Nanobody substitutions against a bacterial DUF433 domain-containing protein

The target, a bacterial DUF433 domain-containing protein: MVTTGSGSELIVRKPRVQGGEPVIRGTRVPVRSIVIATQEYDGDLARVAHAFTIDEAAVRAALAYYERHTADIDRSIWEHEQAALS

The starting nanobody, numbered sequentially along the chain: QVQLQESGGGLVQAGGSLRLSCAASGSIFNIFRMGWYRQAPGKQRELVAHSPRVRRPKYADSVKGRFTISRDNAKNTVYLQMNSLKPEDTAVYYCNATNFDESGEEYDYWGQGTQVTVSS

All structures and effects here are computed rather than measured, and come from comparing predicted interfaces.

The first mutant changes the nanobody's phenylalanine 32 to aspartate, glutamate 102 to threonine and glutamate 105 to glutamine. Phe32 rests against the target's Ile36 and Glu40, Glu102 grazes its Val29 and Phe52, and Glu105 hydrogen bonds to its Gln18. The combination is expected to reduce affinity sharply, and no reliable binding mode emerges. Putting a carboxylate beside Glu40 in place of a ring is a plausible cause. The starting nanobody remains the template, the best design so far, on which each mutant is built.

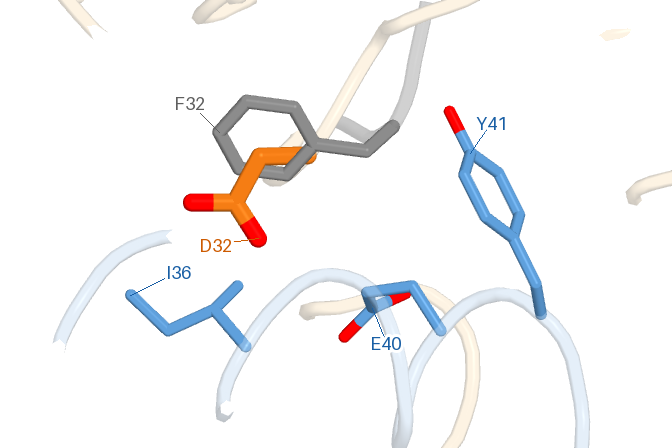
Phenylalanine 32 to aspartate near target Ile36, Glu40 and Tyr41, with the old side chain gray, the new one orange and target residues blue. Each close-up shows one of several predicted models, with close polar atoms joined by dashes; the discussion ignores those that don't recur across predictions.

Next come proline 52 to isoleucine, valine 54 to glycine and glycine 104 to tyrosine. Pro52 brushes the target's Glu40, Val54 lies against it with a backbone hydrogen bond, and the Gly104 backbone bonds to target Ser33. A large loss of affinity is expected, with no dependable pose. Tyrosine may not fit where the backbone approaches so closely.

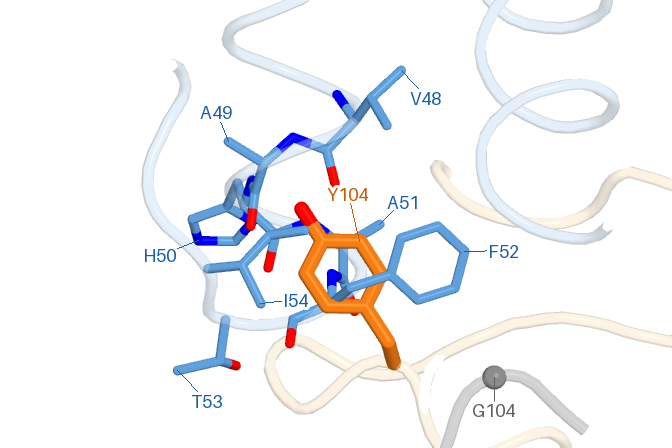
Glycine 104 to tyrosine, overlaid on the template's pose, near target Ala51, Phe52 and Thr53.

Phenylalanine 32 to glutamate is combined with arginine 53 to asparagine and arginine 55 to glutamate. Phe32 covers the target's Ile36 and Glu40, while Arg53 bonds to its Glu40 and pairs with Asp42, and Arg55 bonds to its Gln39 and pairs with Glu81. Affinity is expected to fall steeply. The complex becomes uncertain, probably because two positive charges leave and two negative ones arrive opposite an acidic surface.

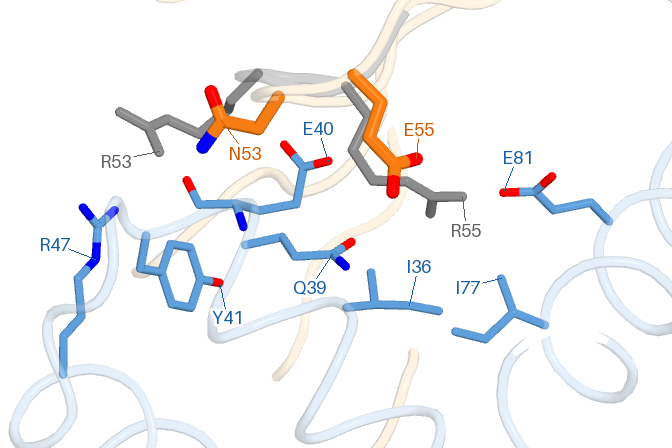
Arginine 53 to asparagine and arginine 55 to glutamate, overlaid on the template's pose, near target Gln39, Glu40 and Glu81.

Another mutant carries phenylalanine 29 to tyrosine, valine 54 to histidine and lysine 58 to leucine. On the target, Phe29 contacts Arg47, His50 and Ala51, Val54 contacts Glu40, and Lys58 skims Gln82. This set is expected to enhance affinity and becomes the template. Tyr29 lies along Arg47 with a backbone hydrogen bond, His54 keeps Glu40 and adds a hydrogen bond to Asp42, and Leu58 settles against Glu81 and Leu85. The nanobody's framework Leu47 also gains target Ala84. Both the polar bond and the nonpolar contact could contribute.

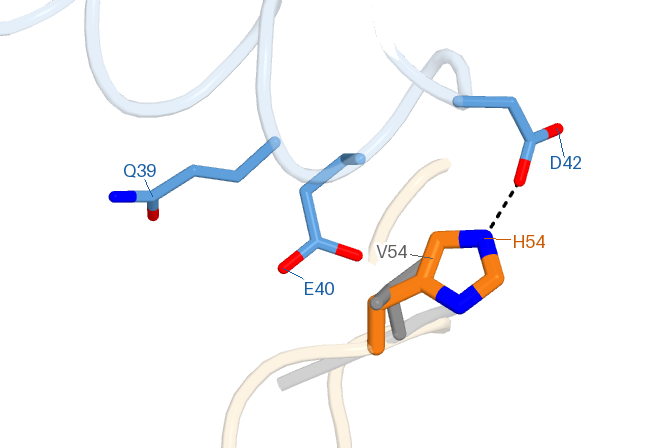
Valine 54 to histidine beside target Gln39, Glu40 and Asp42.

In CDR3, aspartate 101 goes to proline and serine 103 to threonine. Asp101 only skims the target's Ala51 and Phe52, and Ser103 its Gln18 and residues 28 to 30. The pair is expected to reduce affinity greatly, leaving no credible pose. Such light contacts do not explain this, though proline may distort the loop.

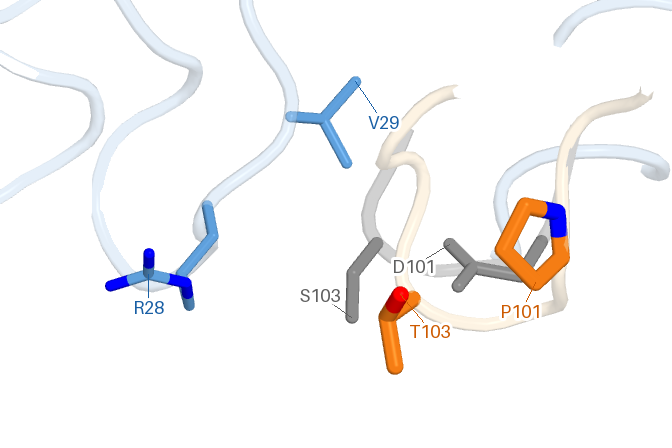
Serine 103 to threonine and aspartate 101 to proline, with target Arg28 and Val29.

Tyrosine 29 to serine comes with arginine 56 to methionine and glycine 104 to serine. Tyr29 leans on the target's Arg47, Arg56 has no lasting partner, and Gly104 bonds to target Ser33. Much weaker binding is expected, and the nanobody cannot be placed reliably. Losing the ring, crowding the glycine site, or both could be responsible.

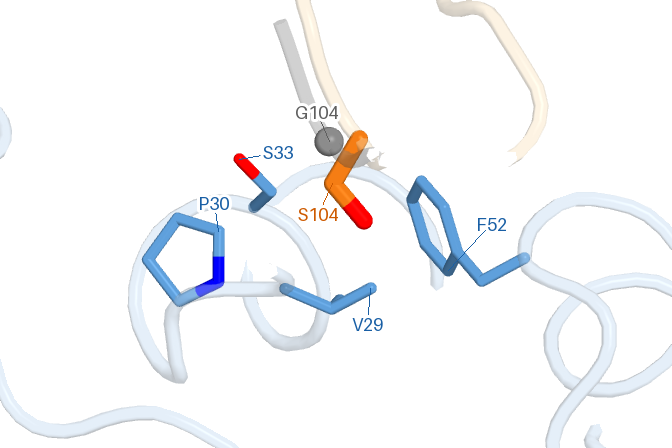
Glycine 104 to serine, overlaid on the template's pose, near target Pro30, Ser33 and Phe52.

The next substitutions are tyrosine 29 to tryptophan, tyrosine 59 to leucine and aspartate 101 to asparagine. Tyr29 contacts the target's Arg47, while Tyr59 brushes its Leu85 and Asp101 its Ala51 and Phe52. Together they are expected to enhance affinity, and all three enter the template. Trp29 keeps the backbone bond to Arg47 and reaches target His50 and Ala51. The other two remain peripheral, so the broader ring is the likeliest contributor, though it is not tested alone.

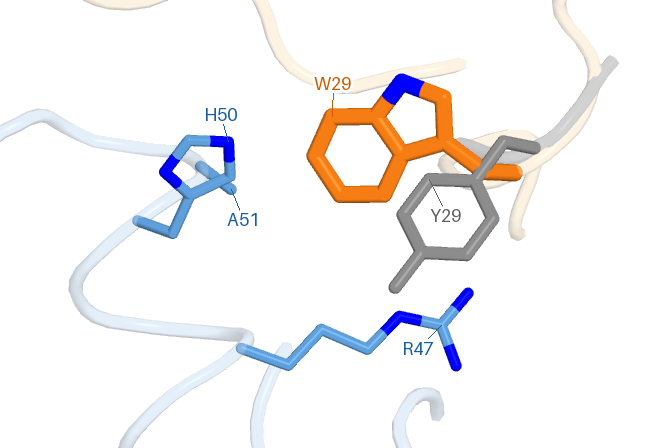
Tyrosine 29 to tryptophan with target Arg47, His50 and Ala51.

Phenylalanine 100 to leucine is paired with asparagine 101 to leucine. Phe100 nestles among the target's Ser33, Ile36, Ala37 and Phe52, whereas Asn101 only grazes its Ala51 and Phe52. This is expected to cut affinity severely. No trustworthy complex forms, perhaps because leucine cannot fill that largely nonpolar site as a flat ring does.

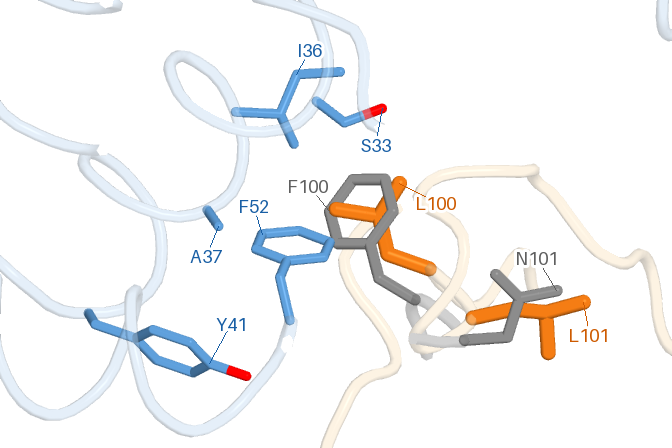
Phenylalanine 100 and asparagine 101 each changed to leucine, near target Ile36, Ala37 and Phe52.

Leucine 59 to phenylalanine accompanies glycine 104 to glutamate. Leu59 sits at the edge of the target's Leu85, and Gly104 bonds to its Ser33. The expected result is a major drop in affinity, without a settled pose. A long, charged side chain may be hard to accommodate at 104.

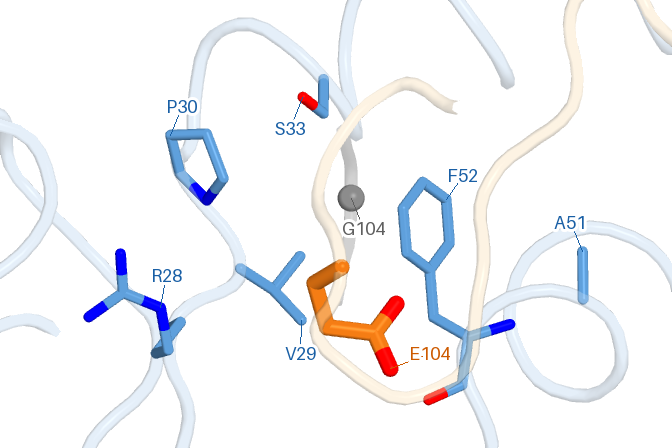
Glycine 104 to glutamate near target Pro30, Ser33 and Phe52.

In CDR2, arginine 55 goes to tyrosine and leucine 58 to aspartate. Arg55 bonds to the target's Gln39 and Glu40 and forms a salt bridge with its Glu81, while Leu58 contacts Glu81 and Leu85. Affinity is expected to suffer badly. The pose is unresolved, plausibly because Glu81 loses a positive partner and gains a negative neighbor.

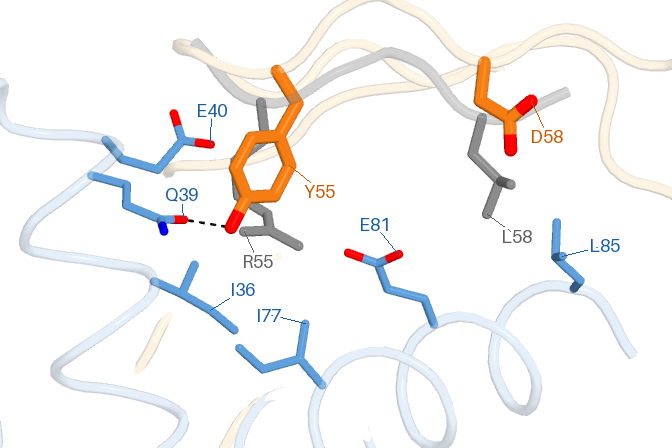
Arginine 55 to tyrosine and leucine 58 to aspartate near target Gln39, Glu81 and Leu85.

Arginine 55 to proline is tried with phenylalanine 100 to valine. Arg55 engages the target's Gln39, Glu40 and Glu81, and Phe100 the patch around its Ile36 and Phe52. These are expected to reduce affinity drastically, and no convincing pose remains. Proline has neither a charge nor a backbone NH to offer, and valine is probably too small for the patch.

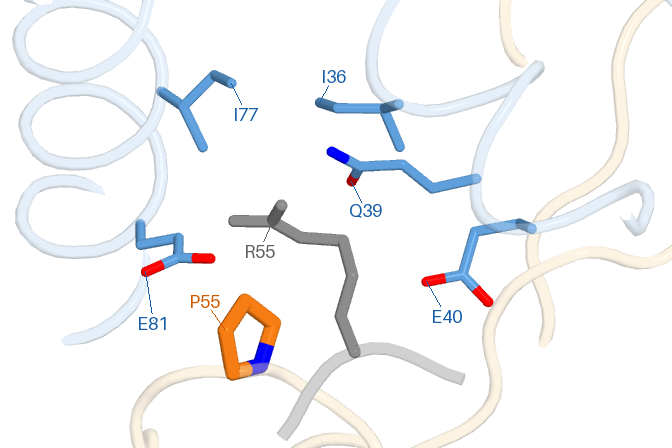
Arginine 55 to proline, overlaid on the template's pose, near target Gln39, Glu40 and Glu81.

Then phenylalanine 32 goes to serine and leucine 58 to tryptophan. Phe32 lies against the target's Ile36 and Glu40, and Leu58 against its Glu81 and Leu85. A steep decline in affinity is expected, with the binding mode uncertain. Tryptophan may be too bulky, but all three replacements of Phe32 also remove nonpolar cover from Ile36.

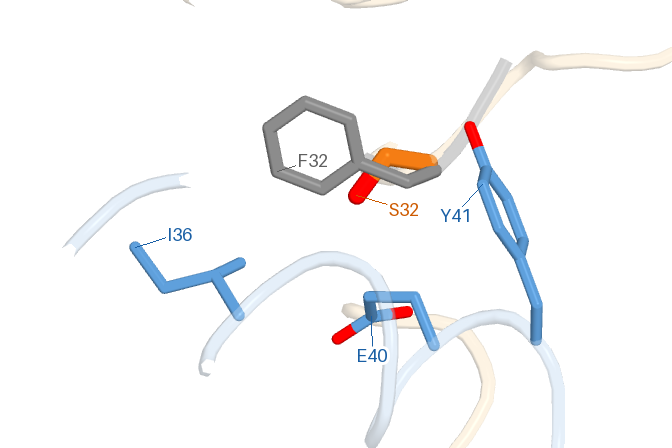
Phenylalanine 32 to serine near target Ile36, Glu40 and Tyr41.

Leucine 59 to phenylalanine returns, now with asparagine 101 to threonine. Leu59 makes only glancing contact with the target's Leu85, as Asn101 does with its Ala51 and Phe52. This mutant is expected to enhance affinity and takes over as template. Both contacts stay marginal and do not explain the gain. Since Phe59 is tolerated here, Glu104 probably caused the earlier loss.

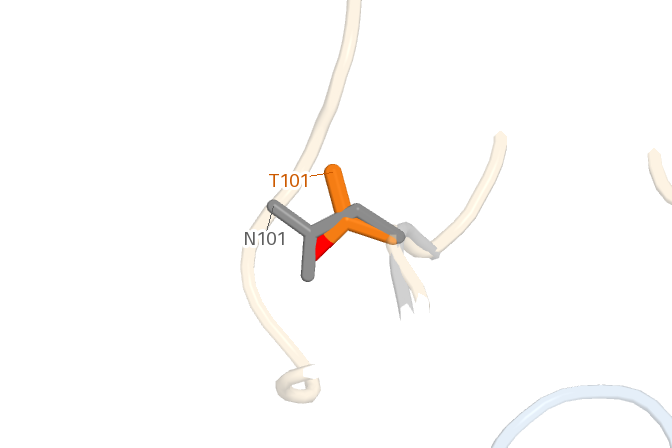
Asparagine 101 to threonine, with no target residue close enough to be drawn.

Asparagine 30 to aspartate joins leucine 58 to threonine and glycine 104 to tyrosine. Asn30 has a backbone hydrogen bond with the target's Tyr41, Leu58 contacts its Glu81 and Leu85, and Gly104 bonds to its Ser33. Affinity is expected to drop heavily, and the pose is unreliable. Every mutant adding a side chain at 104 has fared this way, suggesting a need for glycine's small size or flexibility.

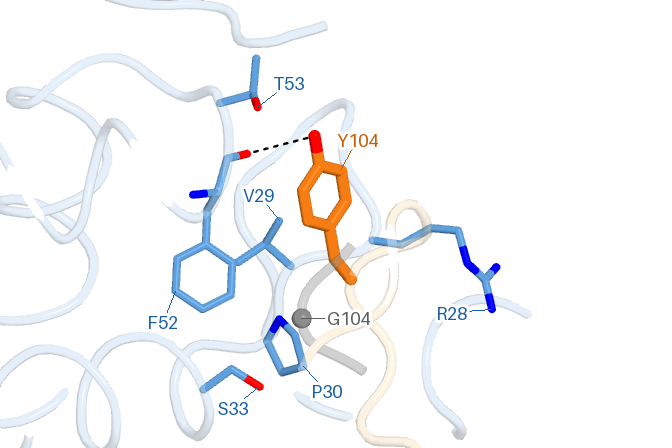
Glycine 104 to tyrosine near target Pro30, Ser33 and Phe52.

Tryptophan 29 to phenylalanine is made alongside glutamate 106 to arginine. Trp29 spans the target's Arg47, His50 and Ala51, and Glu106 brushes its His80. The two are expected to reduce affinity substantially, with no clear pose. Phenylalanine supported a pose in the starting nanobody, so the charge reversal is the stronger suspect.

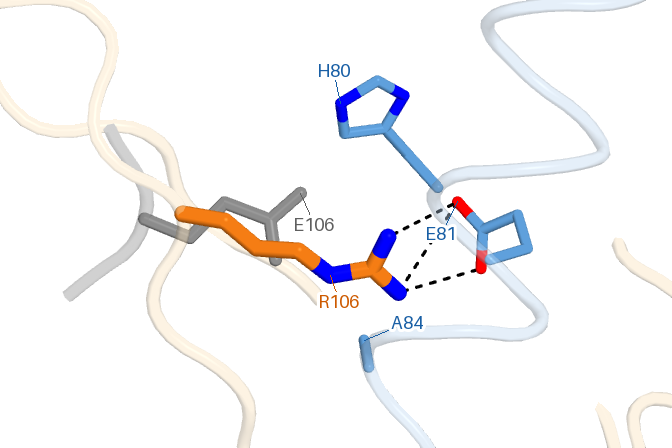
Glutamate 106 to arginine near target His80, Glu81 and Ala84.

Asparagine 30 to phenylalanine is coupled with phenylalanine 100 to leucine. Asn30 bonds to the target's Tyr41, and Phe100 sits among its Ser33, Ile36, Ala37 and Phe52. Far lower affinity is expected, and the complex is poorly defined. Loss of the ring at 100 is again a likely cause, though bulk at 30 may add to it.

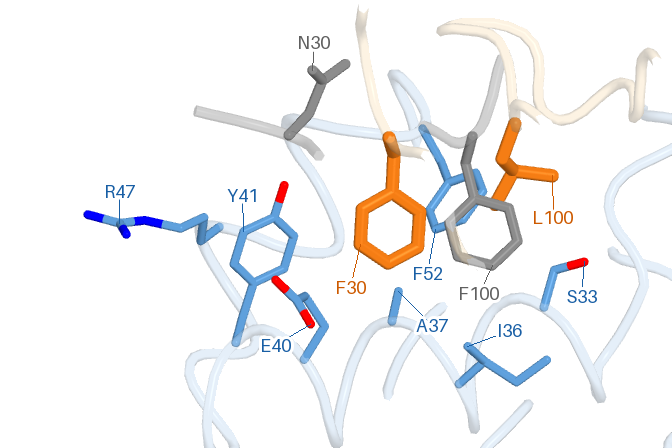
Phenylalanine 100 to leucine and asparagine 30 to phenylalanine near target Ile36, Tyr41 and Phe52.

Glutamate 102 to tyrosine and serine 103 to aspartate follow. In this template Glu102 hydrogen bonds to the target's Thr53, and the Ser103 backbone to its Gln18. Affinity is expected to stay about the same, so the template is kept. Both bonds give way to light contacts, and the nanobody's Trp29 slips off target Ala51. Those interactions appear dispensable.

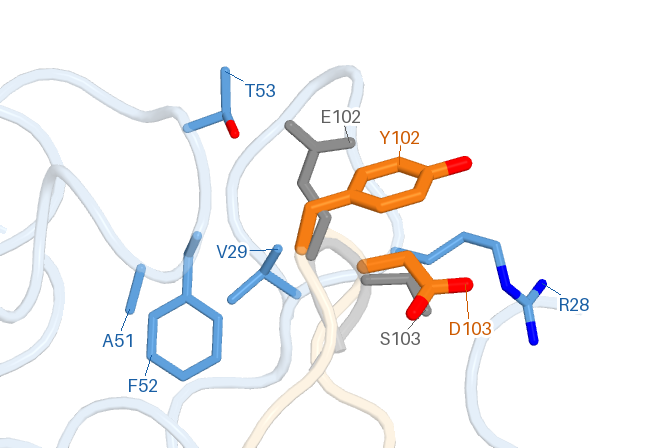
Glutamate 102 to tyrosine and serine 103 to aspartate near target Arg28, Val29 and Thr53.

Proline 52 to phenylalanine is combined with glutamate 106 to aspartate. Pro52 just reaches the target's Glu40, and Glu106 its His80. The pair is expected to enhance affinity, and both are carried forward. The nanobody's Phe52 now presses against Glu40, while Asp106 contacts and hydrogen bonds to His80. The ring may fill spare room, and the shorter acid may place its carboxylate better.

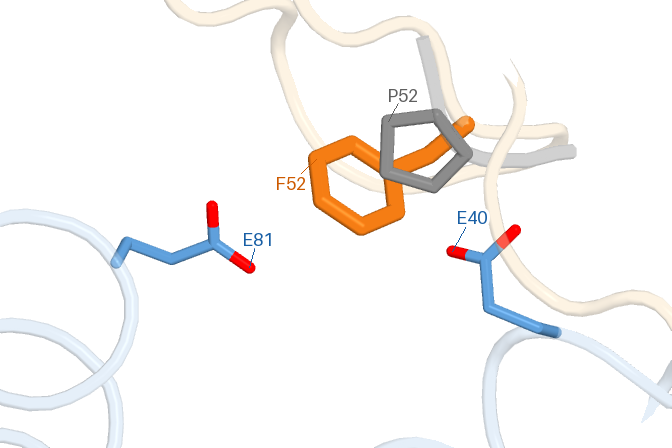
Proline 52 to phenylalanine with target Glu40 and Glu81.

Another mutant has phenylalanine 52 to leucine, arginine 53 to leucine and aspartate 106 to isoleucine. The nanobody's Phe52 and Arg53 both engage target Glu40, Arg53 also pairs with target Asp42, and Asp106 bonds to target His80. This is expected to reduce affinity markedly. No firm pose is found, probably because aliphatic side chains cannot replace the salt bridge or the bond to His80.

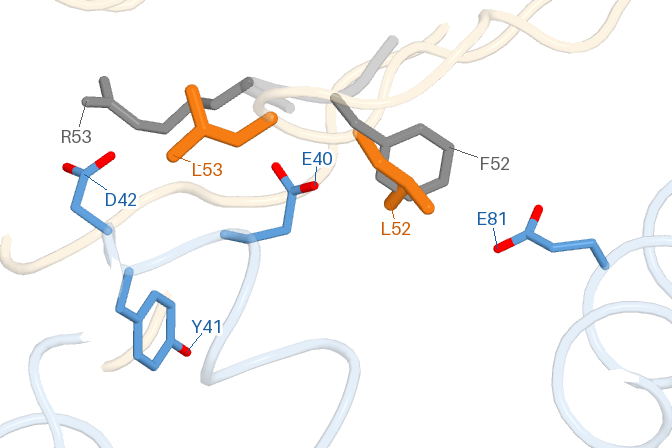
Arginine 53 and phenylalanine 52 each changed to leucine, overlaid on the template's pose, near target Glu40 and Asp42.

The best design overall is the template carrying Trp29, Phe52, His54, Leu58, Phe59, Thr101 and Asp106. It has a confidently modelled interface and is expected to bind far more tightly than the start.

Its sequence: QVQLQESGGGLVQAGGSLRLSCAASGSIWNIFRMGWYRQAPGKQRELVAHSFRHRRPLFADSVKGRFTISRDNAKNTVYLQMNSLKPEDTAVYYCNATNFTESGEDYDYWGQGTQVTVSS

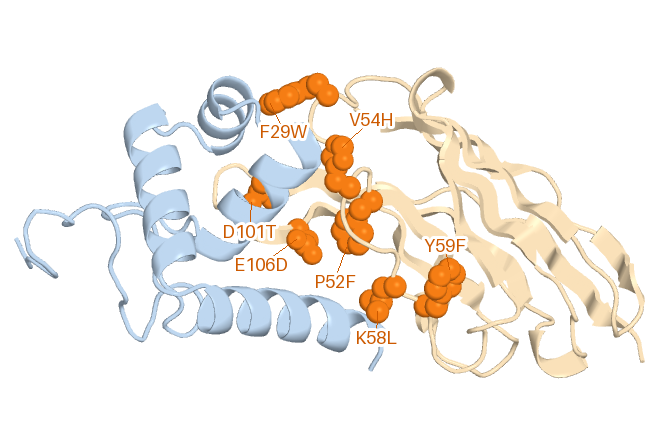
The final complex, with the target pale blue, the nanobody pale orange and side chains that differ from the start as orange spheres.

The predictions favor aromatic side chains on the target's helices: nanobody Trp29 against Arg47, His50 and Ala51, Phe32 against Ile36 and Glu40, and Phe100 in the patch formed by Ser33, Ile36, Ala37 and Phe52. The target's Gln39 to Asp42 stretch suits a CDR2 with Arg53, His54 and Arg55 for charge and hydrogen bonding, plus a ring at 52. Near the target's C-terminus, they favor nanobody Leu58 against Leu85 and Asp106 against His80. Nanobody Asn30 and Gly104 are best kept for their backbone bonds to target Tyr41 and Ser33, while 59, 102 and 103 allow some variation and 101 accepts small polar residues.

The predictions argue against acids facing the target's Glu40 or Glu81, removing the CDR2 arginines at 53 and 55, shrinking the aromatic anchors, and adding any side chain at 104. Every mutant combines substitutions, so these individual preferences remain inferences.